The target is an mRNA interferase from Chloroflexota.

Target sequence: MQTSDARKKISQGDVYWIPLEATSGSEPGYTHPHVVIQDNVFNRSRISTVVVCALTTNMKRAKAPGNVLLEAGEANLPRQSVVVVSQVSTVEKTQLGEYIGSLSGQRIDQILAGMQFLQSMTESREISDAEE

Starting nanobody, numbered sequentially rather than by an antibody scheme: QVQLVESGGGLVQAGGSLRLSCGASGTGFIIGIMGWYRQASGKQRELVASIDRAGITDYADSVKGRFTISRDNAKNTVYLQMNSLKPEDTAVYYCKAKAYEDYRANEYWGQGTQVTVSS

In silico complex, binder last:
């Protein structure tokens, strides 16, 4: 028995659902959107993981330094969303849920700049794979 | 709530073609994977074809090469082109969609459309 293996290639800027239970052990059926920030050189390699950044509809997060406010419709998201540049996680490629849509190159640049800004404000780095 | 509306069923001669459509209505959610299932009289409901938002498809072996699933993401509509129909394809065809609202995923079914293939 053979199935077609035409899976979508993972690209920087793609937005995916990641089940919350995969990151925190929460109830089934809960899932959160994340954007792939990992460079395509690594996305297309044998590396089994991707680096992602969480999105939220909690607009209070839009005021945090470095975060990026997305408008309704971007990446097929029905409401305004905020990319929370401090919520970076490494997940297995197999843990990615359904593809939602993709952000523009300009948005990718903004996210990366926000992450660099946040990192330059601290002397030590803690990488958290927890999600809000 | 998401509502799924199927159309395109009917009676057709063996060797003929039909095109099924299923539109998902509502606002405030994202429709993910969509698909078609069928249930012949006295049998269990079985997957016919599915397509995710990225366009990745899966087909039951019994329909591969004869049926083609496609979708229009802007309209939240899935289509099933059924060619070279056989009497064995006679069934009620159901649309299924996974929808995401407020970080919850739920599955929804249409009411079904009858496809009858006569010899």

All structures and binding changes here are computed predictions, and none is a laboratory measurement.

## Variant 1

Problem: In predicted binding, is Y100E an improvement or a regression over the starting design, our first parent?

Solution: A large regression. In the parent, Y100 of CDR3 packs against the target's W17, T31 and E98 and hydrogen-bonds to that glutamate. The variant cannot be placed reliably, plausibly because it removes the ring and brings negative charge beside an acidic residue.

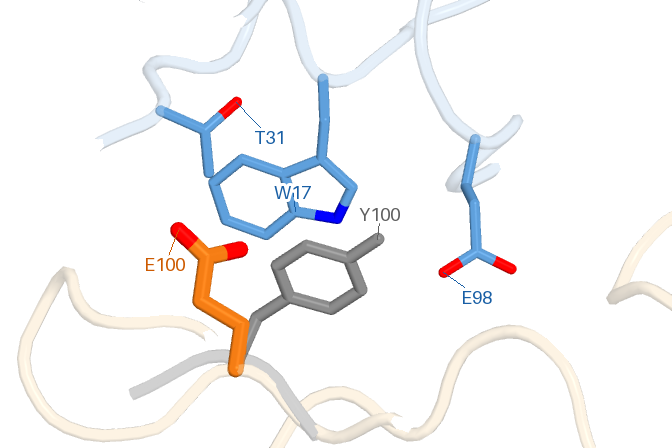
Y100E overlaid on the parent's pose, with the old side chain gray, the new one orange and target residues W17, T31 and E98 blue. In every panel, a dashed line is a polar contact in that particular model; a bond that most other predictions lack is treated as absent in the text.

## Variant 2

Problem: If we swap in R53G+K98Y+Y103R, is the binder predicted to hold the target any differently?

Solution: Yes, it holds far less well, with no dependable pose. In the parent, R53 of CDR2 packs on target N76 and hydrogen-bonds to the backbone of target I100. In CDR3, K98 grazes target E98, while Y103 rests on target H32 and P33 and hydrogen-bonds to the backbone at T31 and T57. Any of these substitutions could be responsible.

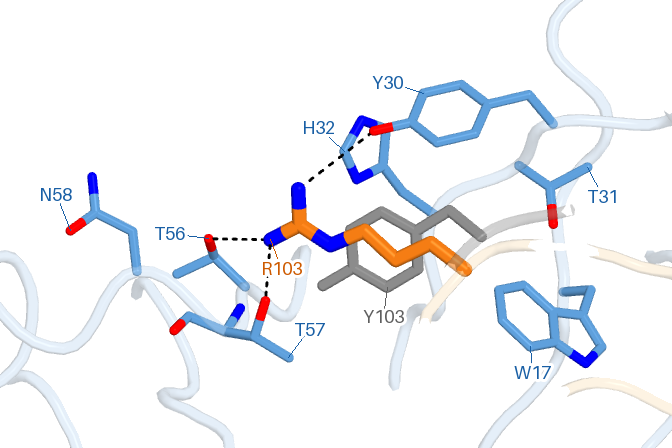
Y103R with target residues including T31, H32 and T57.

## Variant 3

Problem: What is the expected affinity change for I30T+K98R+Y103W?

Solution: An increase, and this becomes the parent. In CDR1, I30 packed on target W17, L77, P78 and I100; threonine instead hydrogen-bonds to the backbone of target N76. R98 turns a glancing contact with target E98 into a salt bridge. W103 keeps the backbone bond to target T31 and loses the bond to T57, but its larger ring spreads across target W17, H32, P33, L55, T56 and T57. This comparison alone cannot divide the credit.

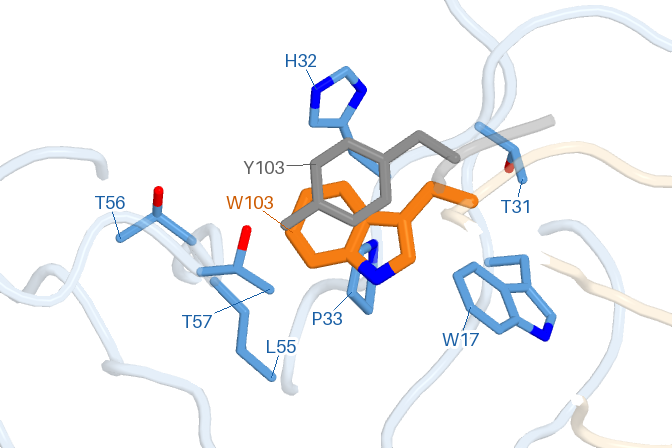
Y103W among target W17, T31, H32, P33, L55, T56 and T57.

## Variant 4

Problem: Estimate whether Y100L improves, impairs or maintains binding.

Solution: It likely impairs binding severely, and no reliable pose emerges. Leucine is hydrophobic but offers neither a flat ring for target W17 nor a hydroxyl for target E98. Hydrophobicity alone seems insufficient here.

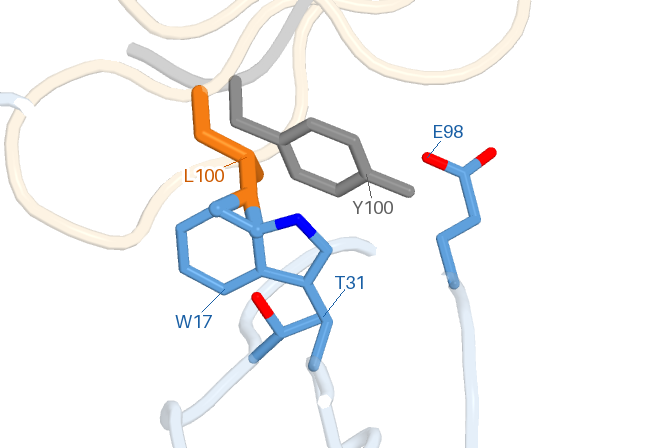
Y100L beside target W17, T31 and E98.

## Variant 5

Problem: Does Y59F+R98Y+D102I cost us anything in predicted binding?

Solution: Yes, a great deal, and the binder's placement becomes uncertain. Y59 of CDR2 has no lasting target contact, but CDR3's R98 and D102 form salt bridges with target E98 and R79, respectively. Removing those charges is a plausible cause, though neither is tested alone.

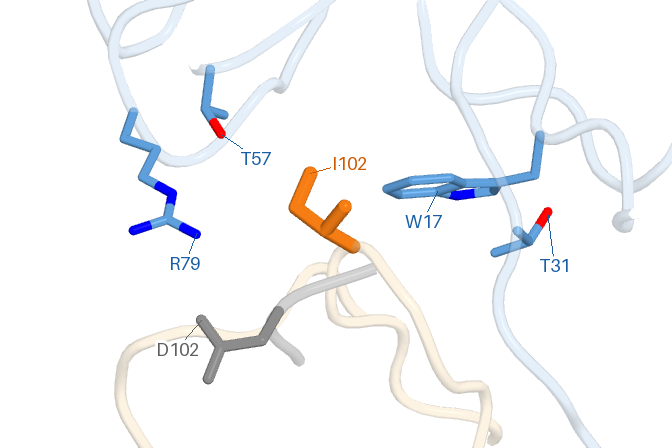
D102I overlaid on the parent's pose, near target W17, T31, T57 and R79.

## Variant 6

Problem: Is R53L+I56A+Y100N predicted to be an improvement or a regression?

Solution: A steep regression, without a trustworthy pose. Leucine cannot make R53's side-chain hydrogen bonds to target N76 and I100. Alanine shortens CDR2's I56, which lies against target A6, R7 and K8. Losing the binder's Y100 might suffice by itself, given the earlier single substitutions.

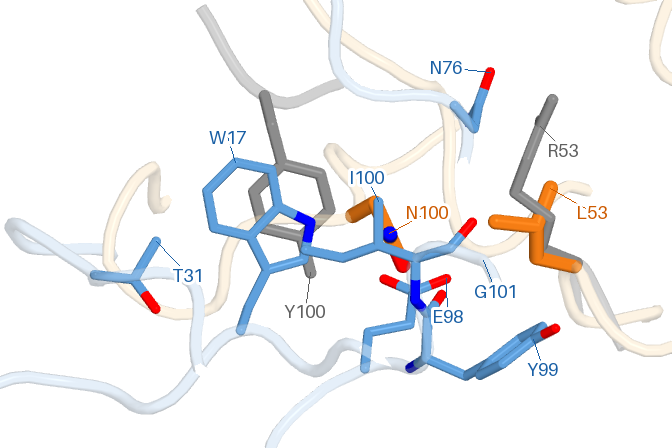
Y100N and R53L overlaid on the parent's pose, with target residues including W17, N76, E98 and I100.

## Variant 7

Problem: With R104K swapped in, does the modelled binder hold on any differently?

Solution: Yes, it holds on better, and the substitution is carried forward. R104 in CDR3 packs on target Y30 and hydrogen-bonds to it. Lysine gives up that bond but packs on target G29 as well as Y30. Its slimmer tip may fit this loop more easily while preserving the positive charge.

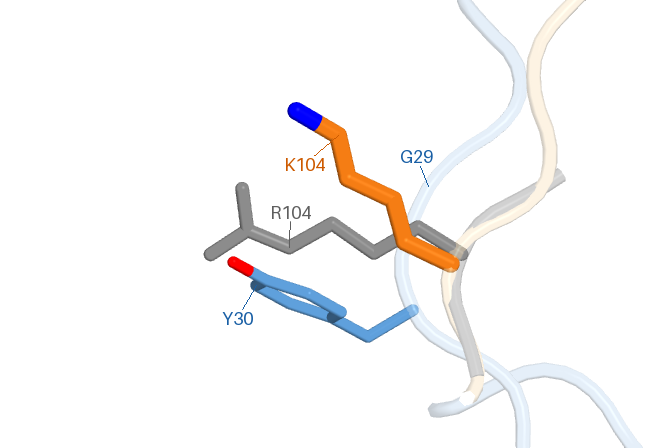
R104K against target G29 and Y30.

## Variant 8

Problem: What affinity change is expected for W103Y?

Solution: A large decrease. The restored tyrosine keeps the backbone bond to target T31, packs on H32 and hydrogen-bonds to T56, but loses tryptophan's packing on W17, P33, L55, T56 and T57. The binder's K104 also leaves target G29. This isolates W103 as valuable in the current parent, apparently because broad coverage outweighs a hydrogen bond.

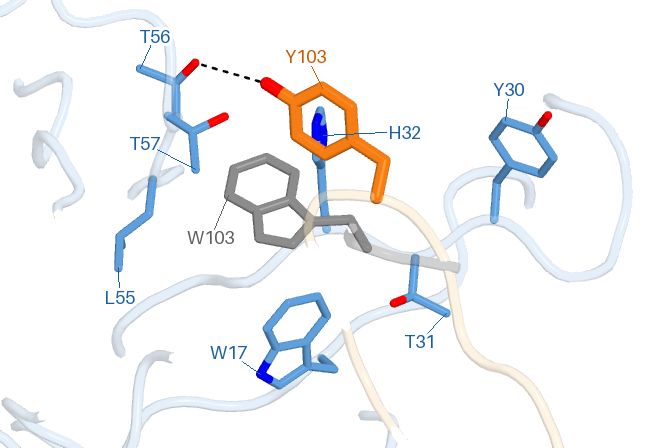
W103Y with target residues including W17, H32, L55 and T56.

## Variant 9

Problem: Would you estimate that F29V+I56L+Y100N improves, impairs or maintains binding?

Solution: It likely impairs it greatly. CDR1 position 29 only brushes target P78, before and after. L56 packs on target D5 and A6 instead of A6, R7 and K8. N100 still touches target W17 and hydrogen-bonds to T31, but loses E98. Meanwhile, binder R53 gains target Y99 and binder A54 loses target K8. The missing tyrosine is a suspect, but the effects are entangled.

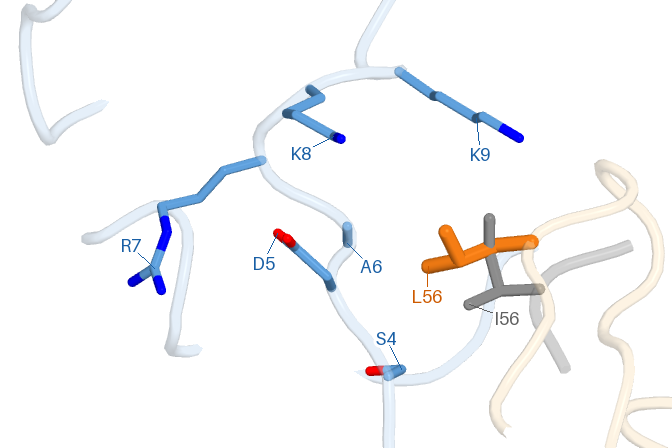
I56L beside the target stretch from S4 to K9.

## Variant 10

Problem: Does F29H carry any predicted cost in binding?

Solution: No, binding holds about level, and the parent is retained. Phenylalanine only skims target P78, and histidine makes no persistent contact, so there is probably little to lose.

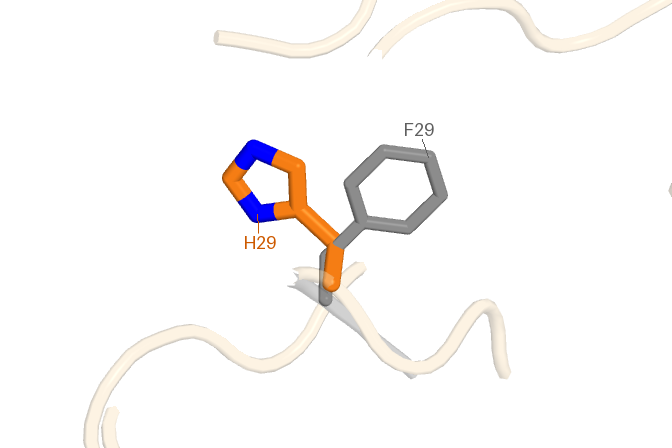
F29H, with no target residue close enough to be drawn.

## Variant 11

Problem: Compared with the parent, is G32D a predicted improvement or regression?

Solution: A large regression, with no settled pose. G32 of CDR1 only just reaches target E98, so lost contact explains little. Aspartate may repel that glutamate, crowd the site or disturb a loop shape that needs glycine.

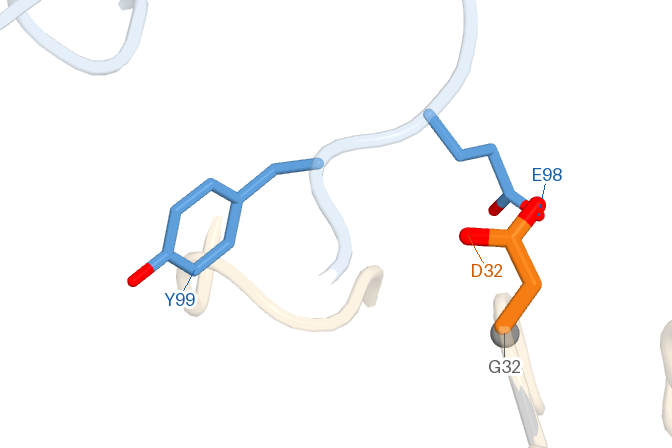
G32D overlaid on the parent's pose, near target E98 and Y99.

## Variant 12

Problem: If we introduce Y100T, does the predicted hold on the target change?

Solution: Yes, it weakens greatly. Threonine touches target W17 but no longer reaches T31 or E98, so a hydroxyl on a short side chain seems a poor substitute. In CDR2, A54 also loses target K8, and I56 loses target A6 and R7, suggesting that the tyrosine helps seat the wider interface.

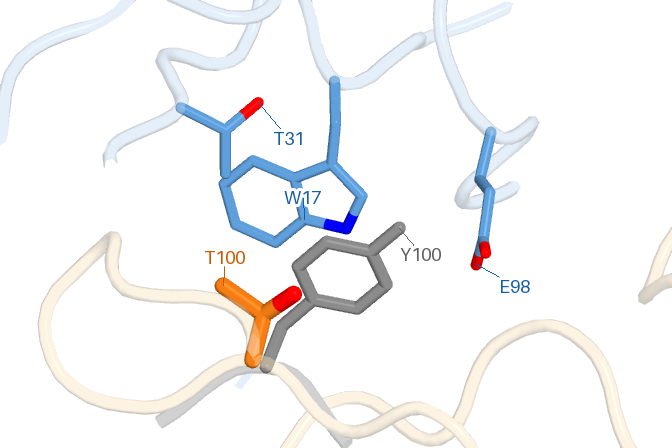
Y100T with target W17, T31 and E98.

## Variant 13

Problem: How is affinity expected to change with Y100R+K104A+A105E?

Solution: It falls sharply, and the pose is unresolved. Arginine could in principle pair with target E98, but it replaces the aromatic ring. Alanine removes most of the K104 side chain that lies on target G29 and Y30. Glutamate adds bulk and charge where CDR3's A105 bonds backbone to backbone with target G29. Their separate effects are unknown.

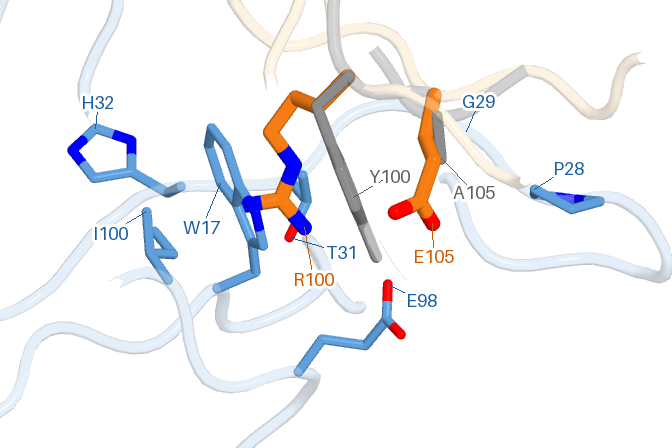
Y100R and A105E overlaid on the parent's pose, with target residues including W17, G29, T31 and E98.

## Variant 14

Problem: Is W103L likely to improve, impair or maintain binding?

Solution: It likely impairs it substantially. Leucine retains the backbone bond to target T31 but packs only on H32. The binder shifts, R53 loses its hydrogen bond to target N76, and K104 loses target G29. Like tyrosine, leucine appears too small to cover this patch.

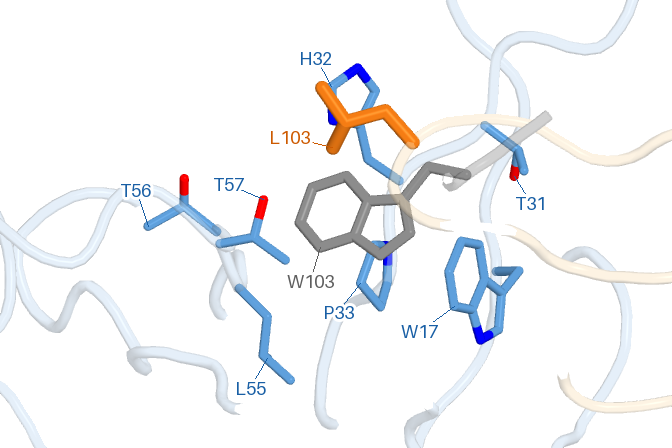
W103L among target residues including W17, H32, P33 and L55.

## Variant 15

Problem: Is any binding predicted to be lost with R53Y+Y100V+D102E?

Solution: Yes, much is lost, and no credible pose remains. Tyrosine replaces the arginine that bonds to target N76 and I100, valine removes the ring beside target W17, and glutamate lengthens the acid paired with target R79. With binder Y100 gone again, we learn little about the other substitutions.

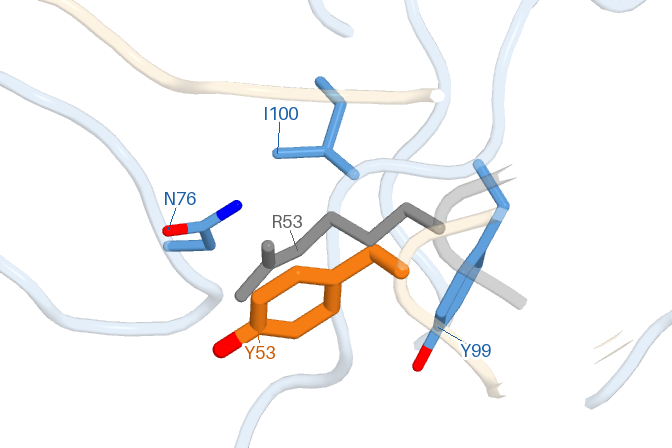
R53Y near target N76, Y99 and I100.

## Variant 16

Problem: For predicted binding, is T30A+G32P+I33R an improvement or a regression?

Solution: A large regression, with the binder's position undetermined. All these substitutions lie in CDR1. Alanine lacks T30's hydroxyl for the backbone of target N76, proline restricts a flexible glycine position, and arginine replaces I33, which packs on target E98 and bonds to it through the backbone. A distorted loop is one possible explanation.

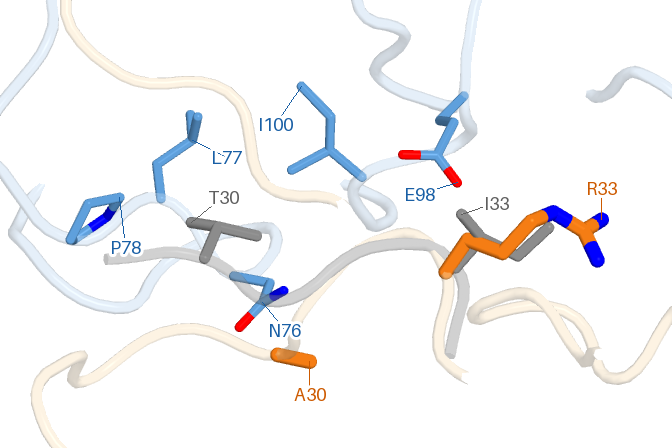
T30A and I33R overlaid on the parent's pose, with target residues including N76, P78 and E98.

## What the predictions favor

The best design is variant 7, carrying I30T+K98R+Y103W+R104K. It is predicted to bind far better than the starting nanobody, with moderate confidence in the modelled interface.

Final sequence: QVQLVESGGGLVQAGGSLRLSCGASGTGFTIGIMGWYRQASGKQRELVASIDRAGITDYADSVKGRFTISRDNAKNTVYLQMNSLKPEDTAVYYCKARAYEDWKANEYWGQGTQVTVSS

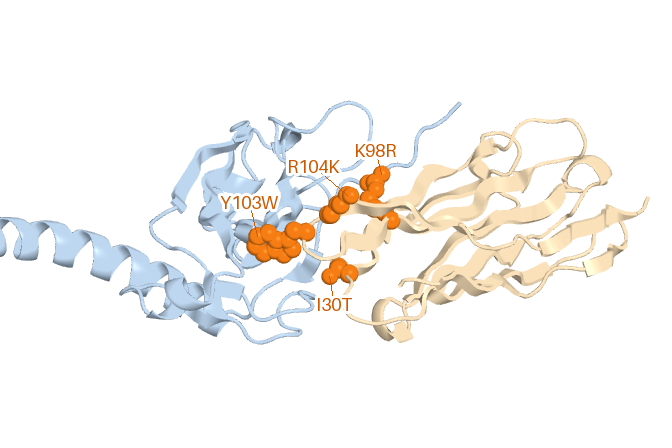
The final complex, with the target pale blue, the binder pale orange and side chains that differ from the start as orange spheres.

The predictions favor large aromatic side chains in CDR3 against the target's strands. Binder position 100 prefers tyrosine, which spans target W17 and T31 and hydrogen-bonds to E98. Position 103 prefers tryptophan, covering target W17, H32, P33 and L55 through T57. At position 104, lysine is favored over arginine beside target G29 and Y30.

Other contacts are present in the best model but are not tested singly. Binder R98 and D102 complement the charges of target E98 and R79. Binder T30 and R53 hydrogen-bond to target N76, while the backbones of binder I33 and A105 bond to target E98 and G29. In CDR2, A54 and I56 supply nonpolar packing along the target's A6 to K8 loop.

The predictions argue against aliphatic, small polar or charged replacements for binder Y100, smaller side chains at 103, and aspartate in place of G32 near target E98. Binder position 29, at the edge of the interface, tolerates histidine without a predicted gain.